The target was a bacterial ParE-like toxin domain from a type II toxin-antitoxin system, and the binder was a nanobody of 113 residues.

Target sequence: MVEISVQQMPAFKKAYKKLPRSHQLLVNNAIKAIIEHPQLGEEKKGDLSGIYVYKFKVNHQEFLLAYEWCEVQRLLLALGVHENFYRDLKRQINR

Starting nanobody: DVQLQASGGGSVQAGGSLRLSCVASQNISGSYSMGWYRQVPGSQRERVALISNDKIGYAGSVEGRFTISRDNAKNSIYLQMNNLKPEDSAVYYCRAVFNALYWGQGTQVTVSS

In silico complex, binder last:
Amino acid sequence: MVEISVQQMPAFKKAYKKLPRSHQLLVNNAIKAIIEHPQLGEEKKGDLSGIYVYKFKVNHQEFLLAYEWCEVQRLLLALGVHENFYRDLKRQINR
Amino acid sequence: DVQLQASGGGSVQAGGSLRLSCVASQNISGSYSMGWYRQVPGSQRERVALISNDKIGYAGSVEGRFTISRDNAKNSIYLQMNNLKPEDSAVYYCRAVFNALYWGQGTQVTVSS
Repeated sequence: MVEISVQQMPAFKKAYKKLPRSHQLLVNNAIKAIIEHPQLGEEKKGDLSGIYVYKFKVNHQEFLLAYEWCEVQRLLLALGVHENFYRDLKRQINR
Repeated sequence: DVQLQASGGGSVQAGGSLRLSCVASQNISGSYSMGWYRQVPGSQRERVALISNDKIGYAGSVEGRFTISRDNAKNSIYLQMNNLKPEDSAVYYCRAVFNALYWGQGTQVTVSS
């Protein structure tokens, strides 16, 4: 039986903690979705190659969830709205 | 900052074997994951093998031929590559995930038919 490791990067944790609880619950649904169906996100190219971005609504606001995945892992990289999202994501991957 | 040093690449004929090593500058037991990726010029970098919380995953094209392992005492991971094929030719990179994603310098693997 293959178990899936779900890991959260500090940038994801920080963004998640700043959200109101009602938003966190909706983000939790998005996380469950990519755990079960990791192909739901769009695979990115270029500097972000190998990274997937899942877009979902939190009330009237579009949120982006960046992650990597394979058979044994879901790695949550970043969470946010368009204005901050790619900035936070790129800070992690260009170290 | 974490530094990763990959080594062990080289040229080999099809059917041969190579072992790659990657040494980290800090304790790897604290990492979220470590793994090997490869890239052919003009293509995207692809994951070859990954260790995360003692779970191991392989790309389908290498499963059964490659074995990733970890030695925490030596702060190292390894990739044993057996029954090599020309399509395995690429630059191989190790990657570690701590507070960010850290990449090693690549090591070239060339497999001749």

The site spanned the target's strands around Gln7 and from Glu68 to Leu77, the loop from Lys45 to Ile51, and the C-terminal tail. Residues are numbered sequentially along each chain, not by an antibody scheme. All structures and changes in binding described here were computed, not measured. Each mutant was built from, and compared with, the best design up to that point, called the baseline.

## Mutant 1: R95E and L101V

This pair of CDR3 substitutions scored far below the starting design. Binder Arg95 had formed a salt bridge with target Glu68, while binder Leu101 lay against target Ile93 and shared a backbone hydrogen bond with Gln92. The mutant could not be placed reliably on the target. Facing Glu68 with another acid was a likely cause, although L101V may have contributed.

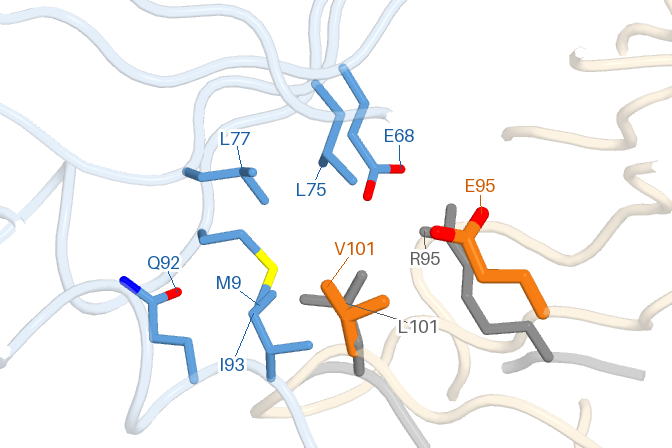
R95E and L101V near target Glu68, Gln92 and Ile93, with old side chains in gray, new ones in orange and target residues in blue. Here and below, any dashes link polar atoms that lie close in one sampled model; only those that persist from model to model count as bonds in the text.

## Mutant 2: S52E

S52E, in CDR2, was predicted to be very harmful. The serine had hydrogen-bonded to target Ser5 and Gln73, and with glutamate no dependable binding mode emerged. A charged group may have been poorly accommodated so close to target Glu68.

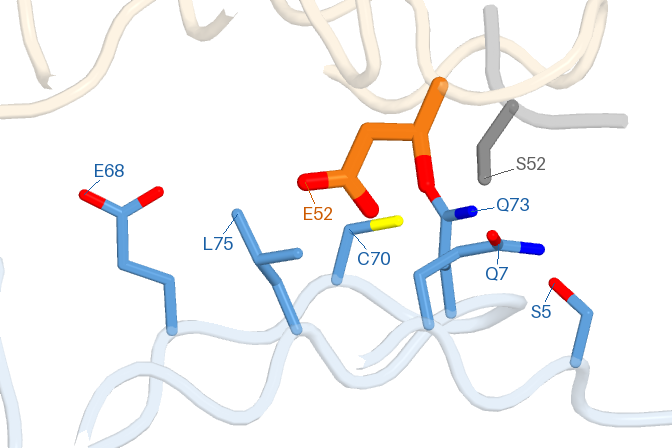
S52E with target Ser5, Glu68 and Gln73.

## Mutant 3: R95A and F98V

R95A with F98V, both in CDR3, came out far behind in the prediction. The complex was too uncertain to interpret. Binder Phe98 had only grazed target Met9, so losing the salt bridge to target Glu68 was the more plausible cause, though the substitutions were not separated.

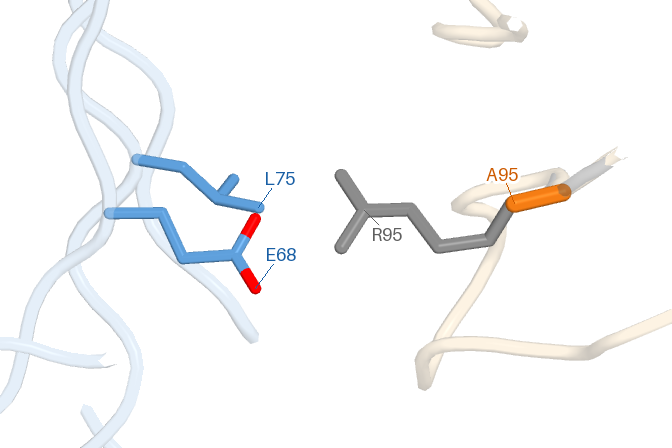
R95A laid onto the baseline pose, with target Glu68 and Leu75.

## Mutant 4: S52A and G57S

The CDR2 pair S52A and G57S scored above the starting design and became the baseline. Binder Ala52 gave up the serine's hydrogen bonds but still rested against target Gln73. Binder Ser57 met target Cys70, whereas the glycine had only brushed Val72.

Elsewhere, binder Ser33 gained a hydrogen bond to target Glu68 and binder Tyr32 reached target Leu75, while several other contacts lapsed. The gain could not be assigned to either substitution, but the hydroxyl at position 52 appeared dispensable.

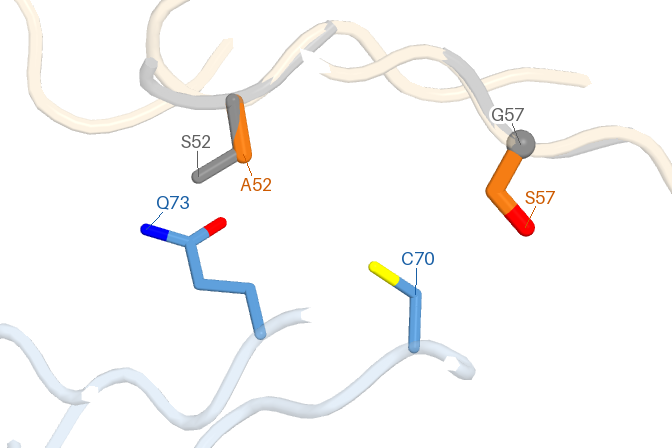
S52A and G57S with target Cys70 and Gln73, the old binder laid onto the new pose.

## Mutant 5: A52M and V97F

Combining A52M in CDR2 with V97F in CDR3 scored level with the baseline, and the pair was not kept. Binder Met52 extended beyond target Gln73 to Glu68, Trp69, Cys70 and Leu75. Binder Phe97 retained the valine's contact with target Met9 and added Leu77 and Ile93, while binder Leu101 lost target Ile51. Broader contact did not by itself improve the prediction.

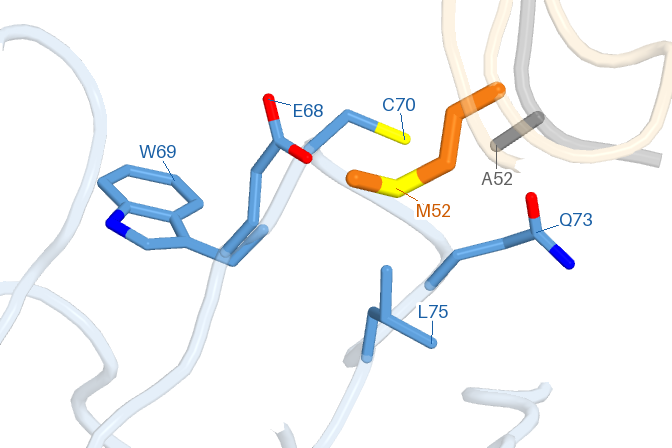
A52M with target Glu68, Trp69, Cys70, Gln73 and Leu75.

## Mutant 6: Y32F and R95I

Y32F in CDR1 together with R95I in CDR3 scored far below the baseline. Binder Tyr32 had covered target Met9, Pro10 and Leu75, and binder Arg95 had engaged both target Glu68 and the backbone of Ser49. No reliable complex was obtained. Phenylalanine preserves the ring, whereas isoleucine can make neither polar interaction, so R95I was the stronger suspect.

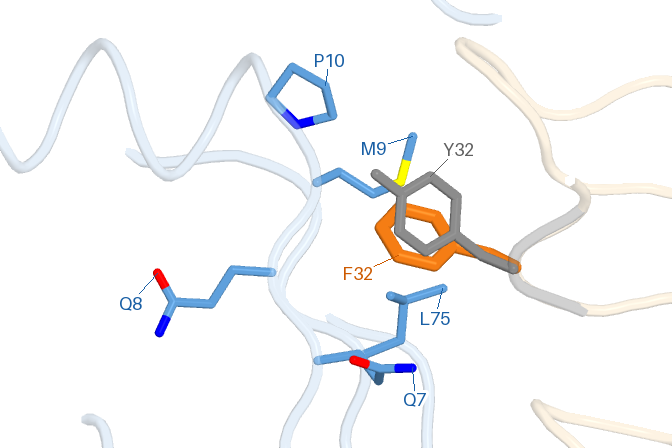
Y32F laid onto the baseline pose, with target Met9, Pro10 and Leu75.

## Mutant 7: S33K

The CDR1 substitution S33K was predicted to be strongly harmful. The serine had hydrogen-bonded to target Glu68, and the lysine mutant had no well-defined position on the target. Although lysine complements that acid in charge, it was probably too long for a spot close to binder Arg95, which already supplied a positive charge.

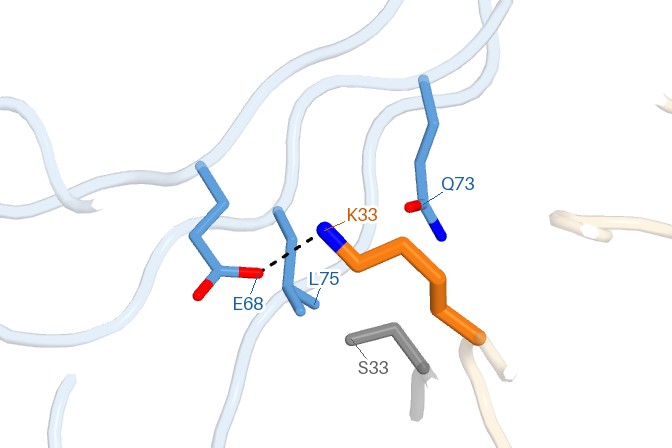
S33K with target Glu68, Gln73 and Leu75.

## Mutant 8: A100E

A100E, in CDR3, came out behind in the prediction. The alanine had sat against target Gln92, whereas the glutamate lay along the target's own Arg95 and the nanobody shifted. Binder Ser33 traded target Glu68 for Gln73, and binder Tyr32 lost target Leu75. The new contact at the tail seemed not to repay these central losses.

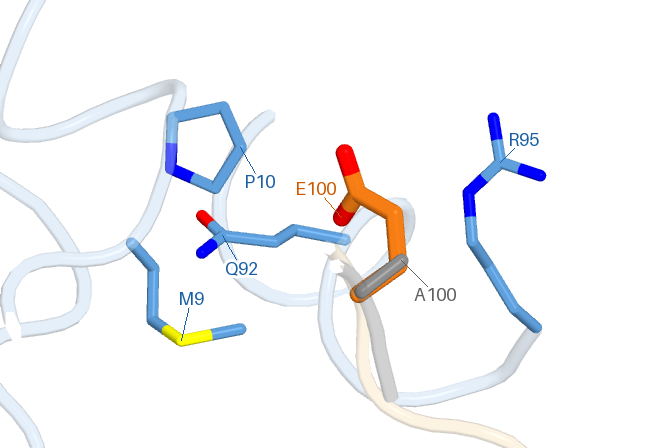
A100E with target Gln92 and Arg95, the old binder laid onto the new pose.

## Mutant 9: A100I and Y102F

A100I and Y102F, both in CDR3, were together predicted to be harmless but no improvement. Binder Ile100 met target Gln92 as alanine had, and binder Phe102 touched target Asn94 where tyrosine had lacked a steady partner. Extra hydrophobicity apparently offered little against these polar residues, and the baseline stood.

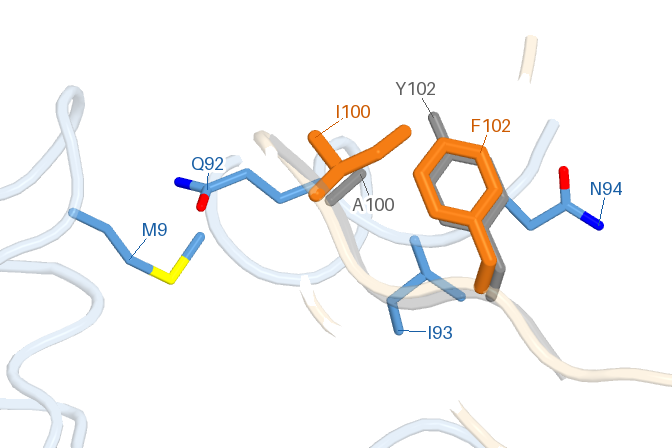
A100I and Y102F with target Gln92, Ile93 and Asn94.

## Mutant 10: A52M

On its own, A52M scored above the baseline and was carried forward. Where alanine had reached only target Gln73, methionine again spread across Glu68, Trp69, Cys70 and Leu75 as well. Binder Arg47 gained a salt bridge to target Glu68, and binder Asn53 a hydrogen bond to target Gln73.

A flexible, uncharged side chain probably filled this surface without the penalty inferred for glutamate. The result also suggested that V97F had cancelled the benefit in mutant 5.

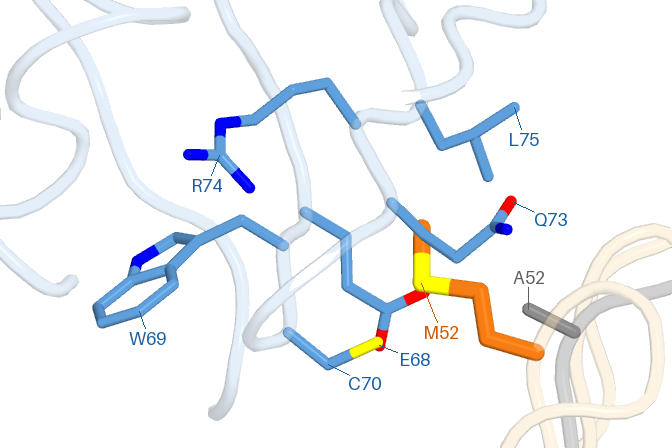
A52M with target Glu68, Trp69, Cys70, Gln73, Arg74 and Leu75.

## Mutant 11: N99D

N99D, in CDR3, scored about the same as the baseline and was not adopted. The asparagine had skimmed target Met9, and the aspartate formed a salt bridge with target Arg95. An ion pair with a terminal, probably exposed residue may be worth little more than leaving both charges in water.

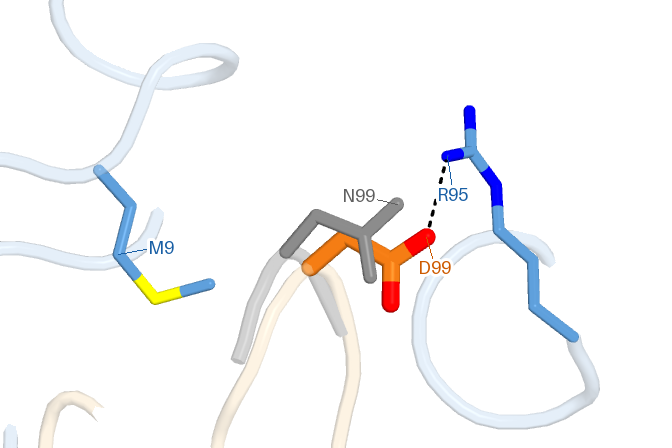
N99D with target Met9 and Arg95.

## Mutant 12: V97I and N99D

V97I combined with N99D came out ahead in the prediction and became the baseline. Binder Ile97 lay against both target Met9 and Leu75, where the baseline's valine had reached only Met9. Binder Asp99 made no salt bridge here and only brushed target Met9 and Gln92, while binder Asn53 lost its hold on target Gln73.

Because N99D alone had been neutral, the gain most likely came from isoleucine, whose extra carbon could fill the hydrophobic patch without the bulk of phenylalanine.

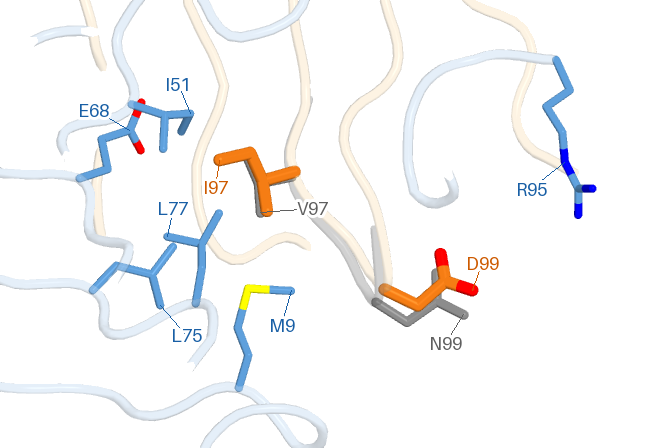
V97I and N99D with target Met9, Leu75, Leu77 and Arg95.

## Mutant 13: K55H and A100G

K55H in CDR2 with A100G in CDR3 was predicted to be harmless, without displacing the baseline. Binder Lys55 had lain along target Val72 and Gln73. The histidine kept Val72, met Cys70 and hydrogen-bonded to Glu71, while binder Gly100 retained only a faint contact with target Gln92 and nearby residues. These exchanges appeared to be of little net value.

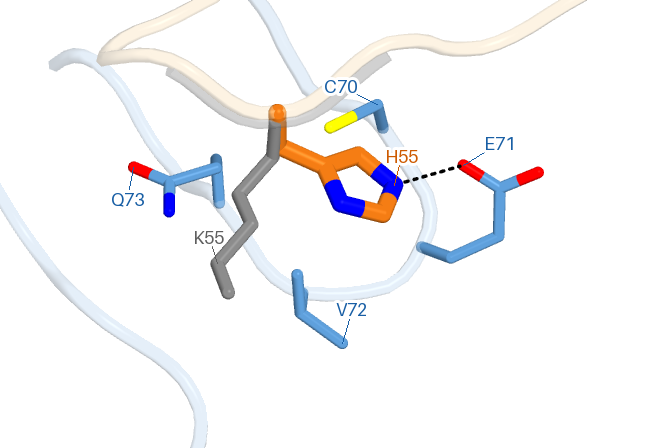
K55H with target Cys70, Glu71, Val72 and Gln73.

## Mutant 14: S57A and A100L

S57A in CDR2 and A100L in CDR3 together scored even with the baseline and were not retained. Binder residue 57 was only marginally in contact with target Cys70, as either serine or alanine. Binder Leu100 moved from target Gln92 to Leu89 and Lys90, and binder Leu101 gained a backbone hydrogen bond with target Leu89. The target's tail seemed able to take different arrangements of similar merit.

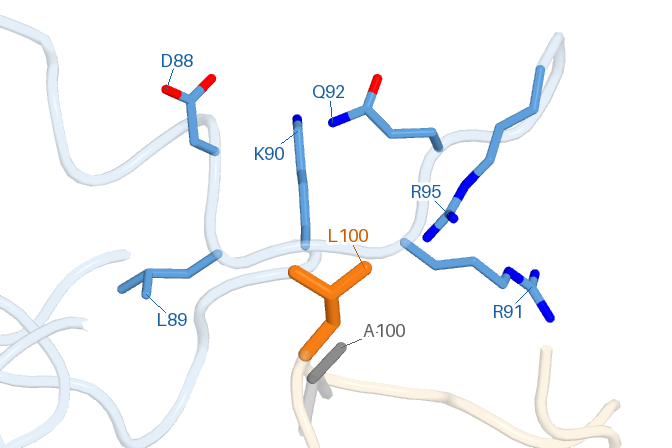
A100L with target Leu89, Lys90 and Gln92.

## Mutant 15: Y32F and L50E

Y32F in CDR1 paired with L50E in CDR2 came out far behind in the prediction. Binder Phe32 kept target Leu75 but exchanged Met9 for Gln7. Binder Leu50 had rested against target Glu68, so its replacement brought like charges together. Hydrogen bonds from binder Ser33 to target Glu68 and from binder Arg47 to the target Trp69 backbone were lost. Repulsion was the likeliest explanation, although Y32F was never tested alone.

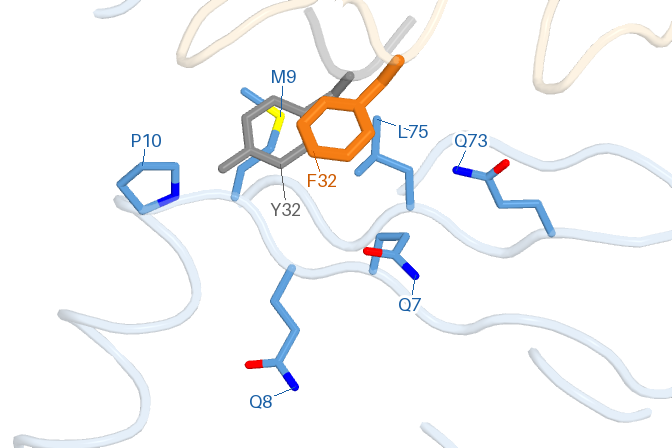
Y32F with target Gln7, Met9 and Leu75.

## Mutant 16: I97S

I97S, in CDR3, was predicted to be harmful. Isoleucine had fitted against target Met9 and Leu75, which serine scarcely reached, and binder Leu50 and Trp103 lost their contacts with target Glu68 and Asp47, respectively. A small polar side chain presumably left the hydrophobic patch underfilled.

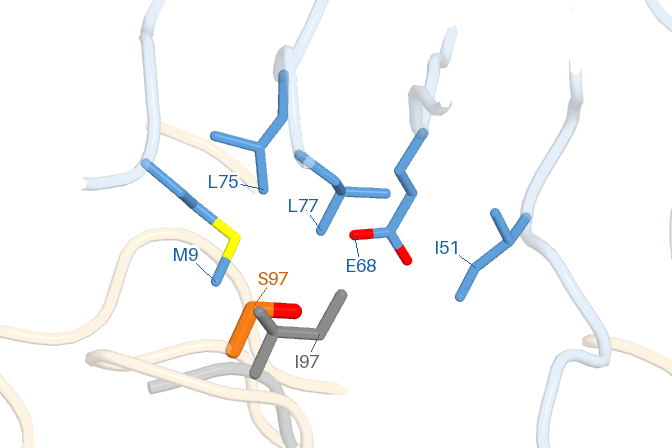
I97S with target Met9, Glu68 and Leu75.

## Mutant 17: A100G

A100G alone scored on a par with the baseline, which was kept. The alanine's contact with target Gln92 gave way to glancing ones with Met9 and Leu89, suggesting that its methyl group contributed little.

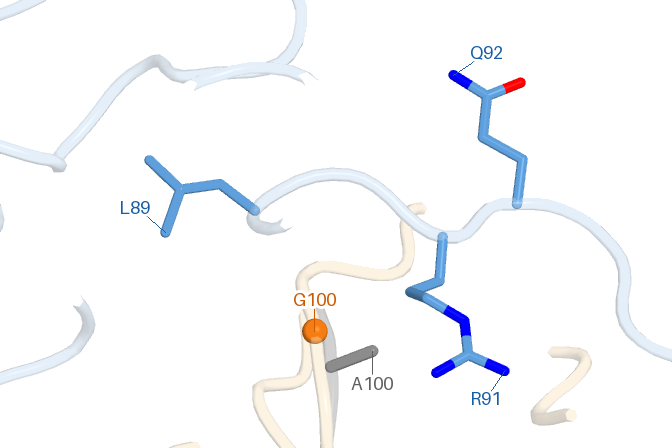
A100G with target Leu89, Arg91 and Gln92.

## Final design and target preferences

The best design was mutant 12, which carried S52M, G57S, V97I and N99D. It scored far above the starting nanobody, and its interface was predicted with confidence.

Final sequence: DVQLQASGGGSVQAGGSLRLSCVASQNISGSYSMGWYRQVPGSQRERVALIMNDKISYAGSVEGRFTISRDNAKNSIYLQMNNLKPEDSAVYYCRAIFDALYWGQGTQVTVSS

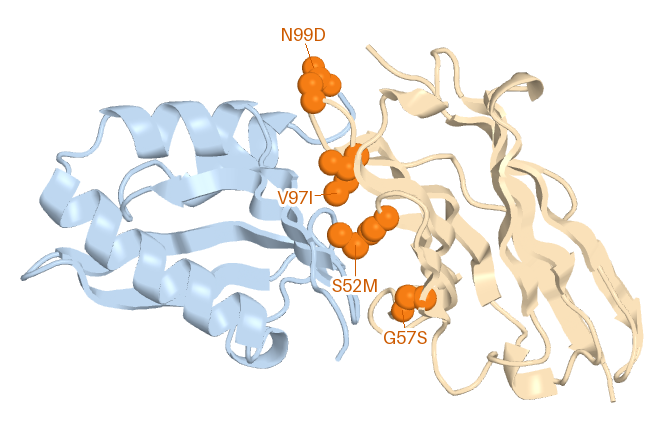
The final complex, with the target in pale blue, the binder in pale orange and side chains that differ from the start as orange spheres.

The predictions favored an interface centered on target Glu68, with binder Arg95 supplying a salt bridge, Ser33 a short hydrogen-bond donor and Leu50 an uncharged neighbor. Every mutant lacking that arginine scored far lower, although each carried a second substitution. Beside this center, the preferred side chains were hydrophobic: a flexible methionine at binder position 52, reaching target Cys70, Gln73 and Leu75, and a medium-sized isoleucine at 97, sharing target Met9 and Leu75 with binder Tyr32.

Binder Arg47, Leu101 and Trp103 added hydrogen bonds to the target backbone in the final model. Binder positions 55, 57, 99, 100 and 102 appeared more tolerant, and new contacts with the target's tail brought no clear predicted gain. The predictions disfavored glutamate at 52 and 100, and probably at 50 and 95, as well as lysine at 33 and serine at 97, where phenylalanine also seemed a poorer fit than isoleucine.